# Side-chain swaps in a minibinder against leucine-responsive regulatory protein

The target was a leucine-responsive regulatory protein from Gammaproteobacteria, a member of a family of bacterial transcription regulators. The sequence used may represent a single domain.

Target sequence: MLVKRTPVWVQIELKAHNAESFARFEALVHDTPEVTECVAVGGGVDYLVKFEATTIDTYQRLIDEWLVSDVGIERYFTYIVTKTVKRPSASISIDDLAT

The site combined an exposed β-strand edge, the face of a neighbouring helix and nearby loops. The binder was a 65-residue miniprotein.

Starting sequence: QKYPRSEYLVQADDEKNENYQEGVSFIKRQFKRYTGKDADVSTYDGVTLRPYRSGNRKGLMLYVQ

All structures and outcomes here were computed, so the effects on binding are plausible estimates rather than measurements.

In the starting model, the binder's first strand lay along the target strand spanning E74 to I80. Binder R5, E7 and L9 made backbone hydrogen bonds with target Y76, T78 and I80. The binder's first helix rested against the target helix carrying I56, D57, Q60 and D64. Each design was made from and compared with the template, meaning the best design up to that point.

## Design 1: G23K + R29V

With G23K + R29V, the binder was predicted to bind far worse, and the starting sequence remained the template. Both positions lay in the binder's first helix, where G23 had grazed target I80 and R29 had formed a salt bridge with target D57.

The variant could not be placed reliably on the target. Lysine may have crowded a space that suited glycine, and valine could not have kept the charge pair, but the two effects were not separated.

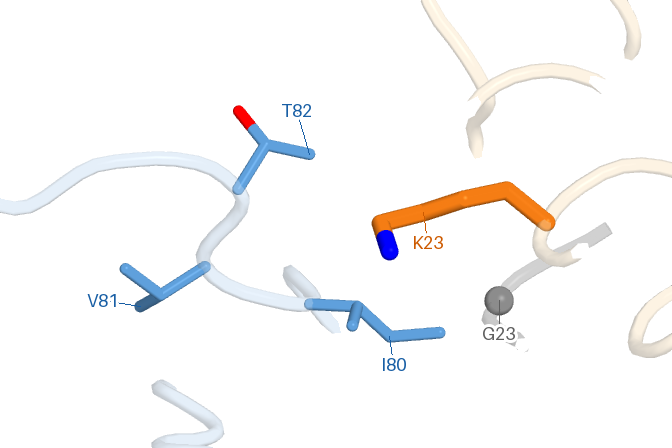
G23K near target I80, V81 and T82, with the old side chain in gray, the new one in orange and target residues in blue. Dashes in these pictures mark polar contacts in a single prediction; the description keeps to bonds found in a majority of the models.

## Design 2: D13E + K16S

D13E + K16S left predicted affinity about the same and was not kept. These binder loop positions had no persistent contact with the target before or after, so lengthening the acid and removing the lysine's charge altered no direct interaction.

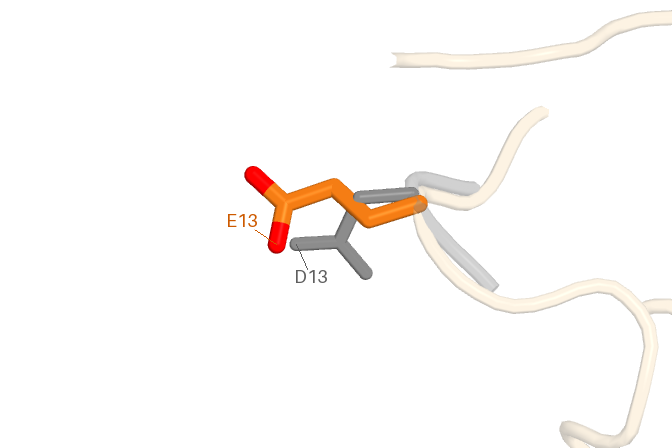
D13E, with no target residue close enough to be drawn.

## Design 3: E22K

The charge reversal E22K was predicted to bind about as well as the template, which stayed in place. From the binder's first helix, E22 had made a salt bridge with target K4, hydrogen-bonded to target T6 and leaned against target I56. Lysine only brushed these residues.

Meanwhile, binder N19 traded a hydrogen bond to target K4 for one to target T6. That adjustment may have compensated, or the salt bridge may have contributed little, as is common for charge pairs exposed to water.

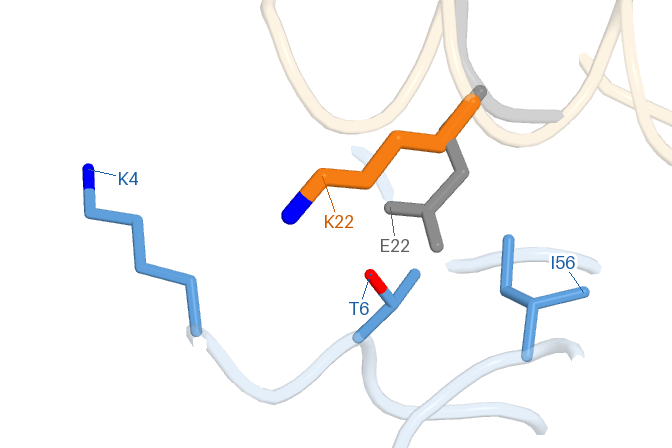
E22K beside target K4, T6 and I56.

## Design 4: I27Q

Predicted affinity hardly moved with I27Q, and the swap was dropped. In the binder's first helix, I27 had rested against target I80, whereas the polar glutamine made only glancing contact. This particular hydrophobic contact therefore seemed to carry little of the interface.

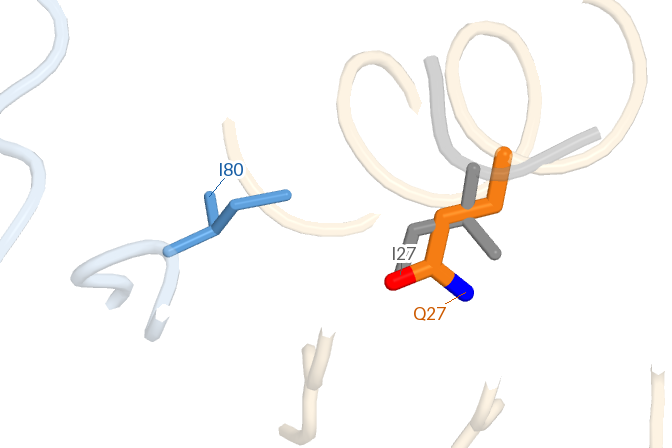
I27Q next to target I80.

## Design 5: Y20F

Y20F made no appreciable difference to predicted binding and was not adopted. Removing the hydroxyl from this binder helix residue turned a light touch on target T82 into closer packing, but the closer fit brought no evident benefit.

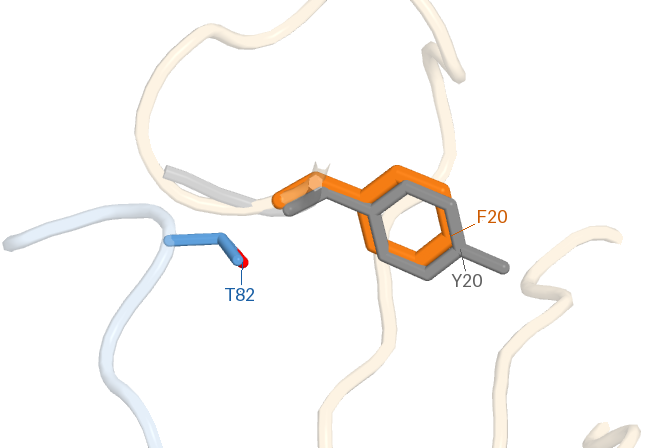
Y20F alongside target T82.

## Design 6: E7R

E7R was predicted to bind better and became the template. At this position in the binder's first strand, both glutamate and arginine made backbone hydrogen bonds with target Y76 and T78 and lay against target F77.

The unchanged contacts did not explain the gain. Arginine may have suited the local electrostatics better, or its long side chain may have covered the aromatic ring more favorably.

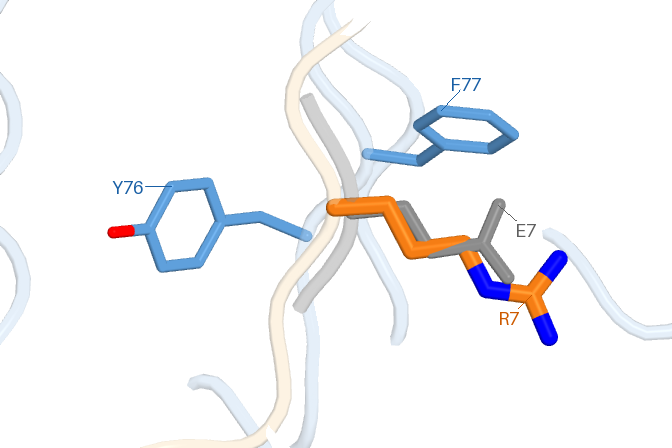
E7R with target Y76 and F77.

## Design 7: Q30M + Y63T

Predicted affinity increased with Q30M + Y63T, and both swaps were carried forward. In the binder's first helix, M30 sat against target Q60 just as glutamine had. Nearby, binder F26 gained contact with target D57 and lost it with target I80. Binder position 63, in the fourth strand, had no lasting target contact as either residue.

Flexible, nonpolar methionine may have fitted better between the helices, although an effect of T63 on the binder's own fold could not be excluded.

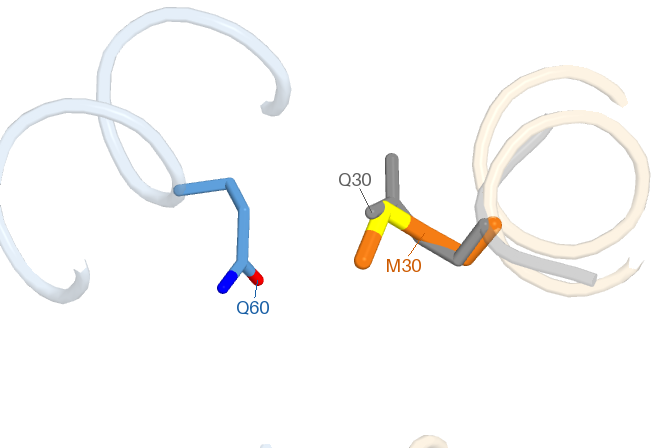
Q30M against target Q60.

## Design 8: S25A

S25A produced essentially no change in predicted affinity, so the template kept serine. Neither residue at this position in the binder's first helix engaged the target. Alanine generally favors helices more than serine does, but that gave no clear advantage here.

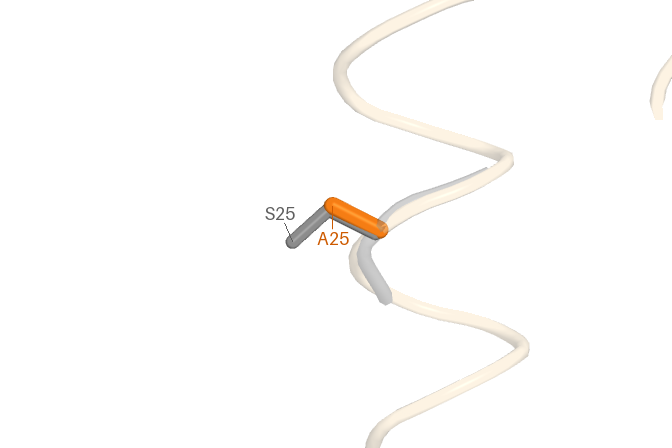
S25A, with no target residue within drawing distance.

## Design 9: S54R

The S54R design was predicted to bind much like the template and was set aside. Serine in the binder's third strand had no regular partner on the target, and the longer, positively charged arginine found none either.

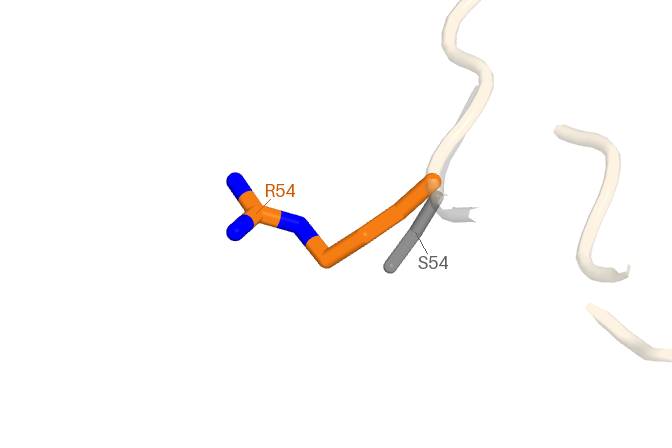
S54R, with no target residue near enough to appear.

## Design 10: Q11L + V24A + V41F

Together, Q11L + V24A + V41F increased predicted affinity, and all three entered the template. In the binder's first strand, L11 kept the hydrogen bond to target T82 that Q11 had made through its backbone. Binder positions 24, in the first helix, and 41, in a loop, formed no consistent target contacts before or after.

The only new feature was that binder R57 came close to target K83, a meeting of like charges that could hardly explain an improvement. The swaps may have helped the binder hold its shape, but none could be credited individually.

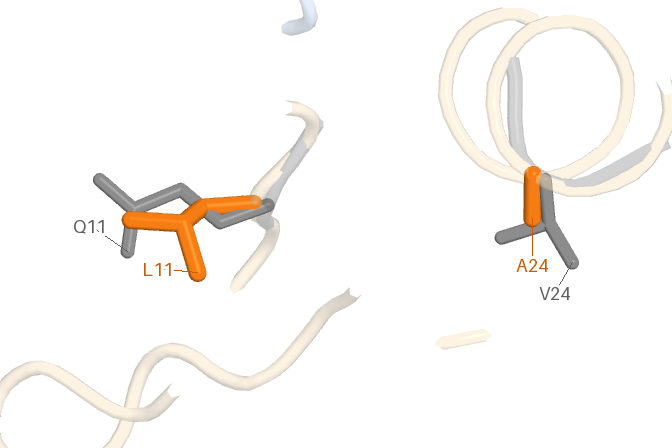
Q11L and V24A, with no target residue close enough to show.

## Design 11: F26I + I27Y

F26I + I27Y sharply decreased predicted affinity and was rejected. Binder F26 had spread across target I56, D57 and Q60, and the smaller isoleucine no longer reached Q60. Binder Y27 still met target I80. Along the same helix, binder N19 and E22 lost their hydrogen bonds to target T6, and binder R33 lost its salt bridge with target D64. Binder N17 gained packing against target T82.

Losses at both ends suggested that the helix sat differently. Position 27 had tolerated glutamine, but that said little about a bulky tyrosine, so either swap could have been responsible.

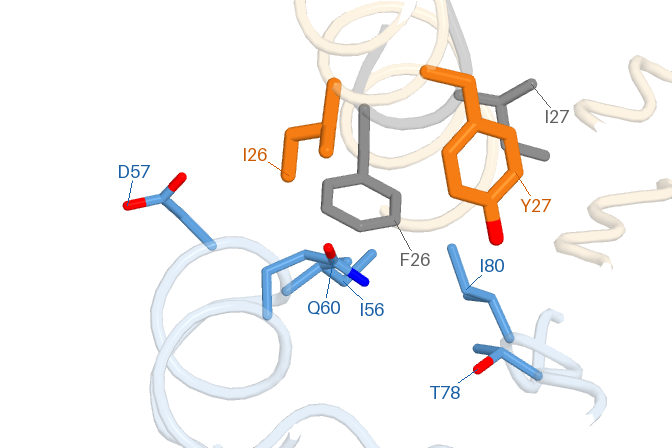
F26I and I27Y among target I56, D57, Q60, T78 and I80.

## Design 12: P4G + Y8L + R29N

The combination P4G + Y8L + R29N was predicted to bind much worse, leaving the template unchanged. Binder loop residue P4 had nestled against target L67, while glycine merely skimmed target E74. On the binder's first strand, Y8 had hydrogen-bonded to target Q60 and Y76 and contacted them and T78. Leucine, lacking both ring and hydroxyl, retained only a faint contact with T78.

Binder N29 could not replace arginine's salt bridge with target D57, and binder Y34 lost its hydrogen bond to target Y76. Every swap removed an interaction, so the decline could not be assigned to one.

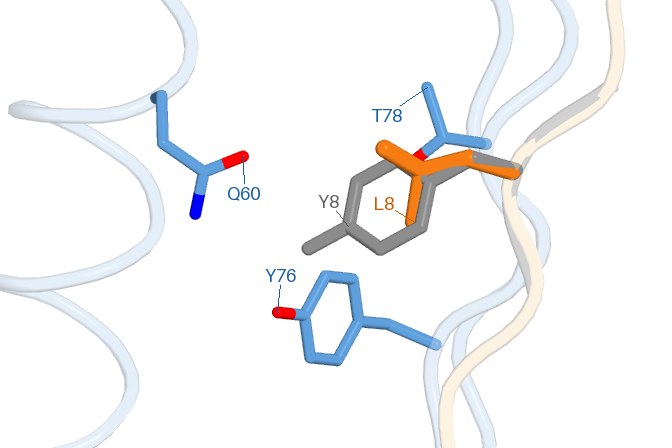
Y8L near target Q60, Y76 and T78.

## Design 13: R7E + R33I

Predicted affinity decreased with R7E + R33I, and neither was kept. Binder position 7 retained its backbone pairing and its contact with target F77. In the binder's helix, isoleucine gave up R33's salt bridge with target D64 and made no replacement contact. Hydrogen bonds from binder N19 to target K4 and T6, and from binder Y34 to target Y76, also disappeared.

Undoing the favorable E7R probably contributed, which left the separate cost of losing R33 uncertain.

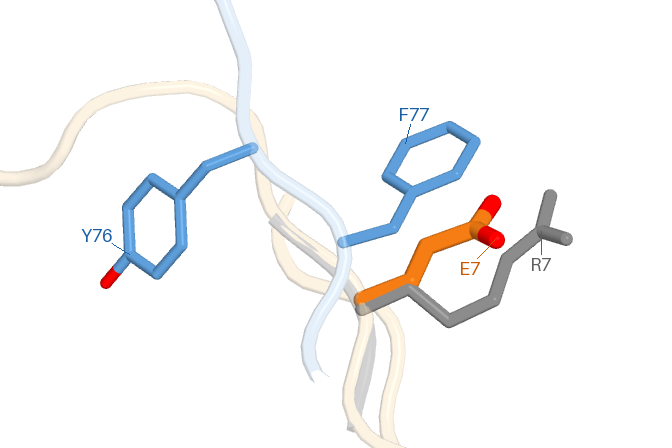
R7E beside target Y76 and F77.

## Design 14: V10Q

On its own, V10Q caused a large decrease in predicted affinity and was discarded. In the binder's first strand, V10 had pressed against target I80. Glutamine contacted both I80 and T82, but binder N19 lost its hold on target T6, and binder R57 moved away from target K83.

Valine is hydrophobic and β-branched, which suits a strand lying against isoleucine. Glutamine probably put a polar amide where it was poorly satisfied, a cost that touching more of the target did not repay.

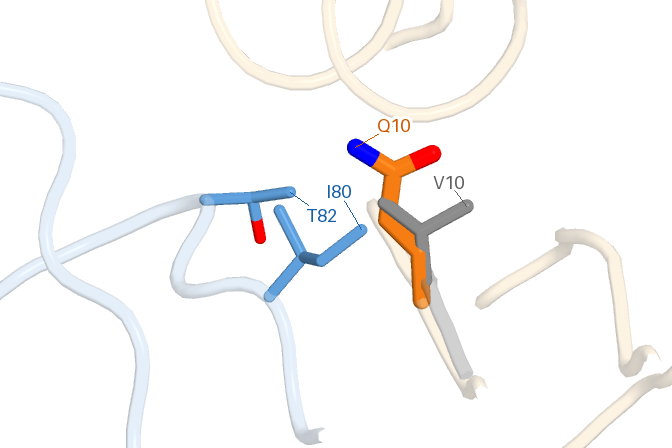
V10Q with target I80 and T82.

## Design 15: S25A

Made on the current template, S25A was predicted to bind better and was carried forward. This binder helix position again had no direct partner on the target. Binder N19 lost hydrogen bonds to target K4 and the backbone of target V81, while binder R57 drew away from the like-charged target K83.

A steadier helix or reduced repulsion might have helped, though the contacts gave no clear answer. The same swap had been neutral before Q11L + V24A + V41F, so its effect may have depended on those residues or reflected variation between predictions.

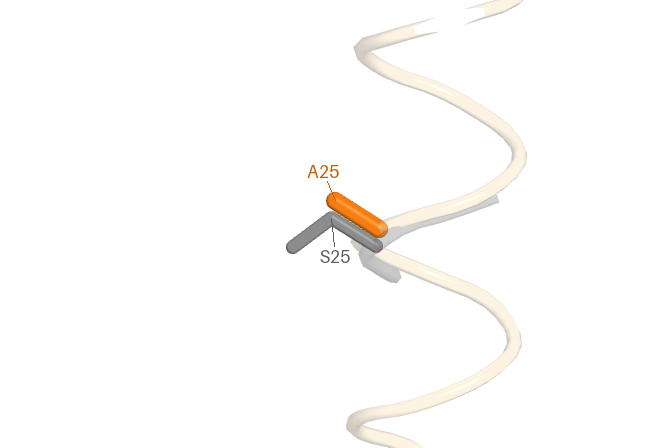
S25A, with no target residue lying close enough to include.

## Design 16: V10Y + N19L + M30H

V10Y + N19L + M30H was predicted to bind far worse and was not retained. In the template, binder V10 had contacted target I80, binder N19 had hydrogen-bonded to target T6, and binder M30 had lain against target Q60.

No dependable arrangement of the complex emerged, so the new contacts were unknown. Tyrosine may have overfilled valine's space, leucine had no polar group to offer, and histidine may have fitted less readily than methionine.

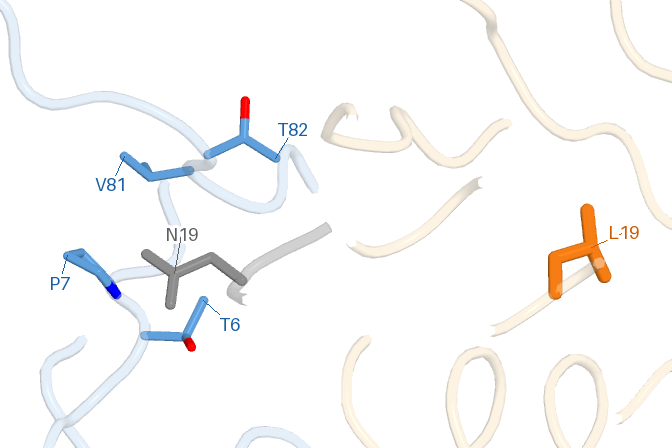
N19L laid onto the earlier design's pose, near target T6, P7, V81 and T82.

## Design 17: K16S

K16S decreased predicted affinity, so the template kept lysine. Neither residue in this binder loop made sustained contact with the target. Binder N19 regained its hydrogen bond to target K4, and binder R57 again approached target K83.

These changes did not clearly explain the loss. Since K16S had been neutral alongside D13E in the starting sequence, any effect was probably indirect and dependent on context.

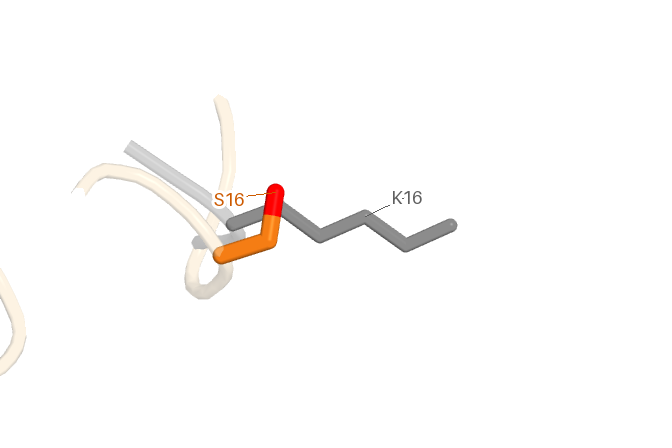
K16S, with no target residue in drawing range.

## The final design

Design 15 was the best overall and was predicted to bind far better than the start, with a confidently modelled interface. It carried E7R + Q11L + V24A + S25A + Q30M + V41F + Y63T.

Final sequence: QKYPRSRYLVLADDEKNENYQEGAAFIKRMFKRYTGKDADFSTYDGVTLRPYRSGNRKGLMLTVQ

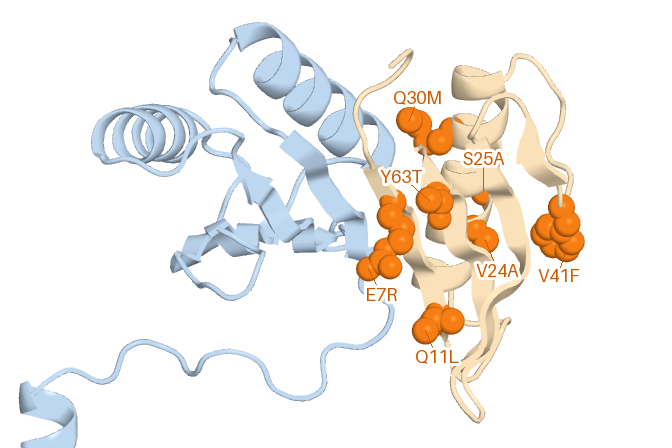
The whole final complex, with the target in pale blue, the binder in pale orange and side chains that differ from the start as orange spheres.

## What this target wanted from a binder

The predictions favored a binder strand paired with the backbone of target Y76, T78 and I80. The clearest side-chain preferences on that strand were for compact, hydrophobic valine over glutamine at position 10, and arginine over glutamate at position 7. In the final model, binder R7 lay against target F77 and hydrogen-bonded to target Y79. Binder Y8 supplied a ring and hydroxyl to target Q60 and Y76, and binder P4 covered target L67, although neither was tested alone.

On the binder's helix, the favored arrangement had glycine at 23, aromatic F26 across the target helix, flexible M30 against target Q60, and arginines at 29 and 33 facing target D57 and D64. The evidence for these came from combined swaps. Binder positions 20, 22 and 27 each tolerated the single swap tried, and alanine at 25 helped in one background without contacting the target.

The predictions argued against a longer polar residue at binder position 10, and against combinations that put bulky residues at 10, 23 or 27, removed the rings at 8 or 26, or broke the salt bridges to the target helix.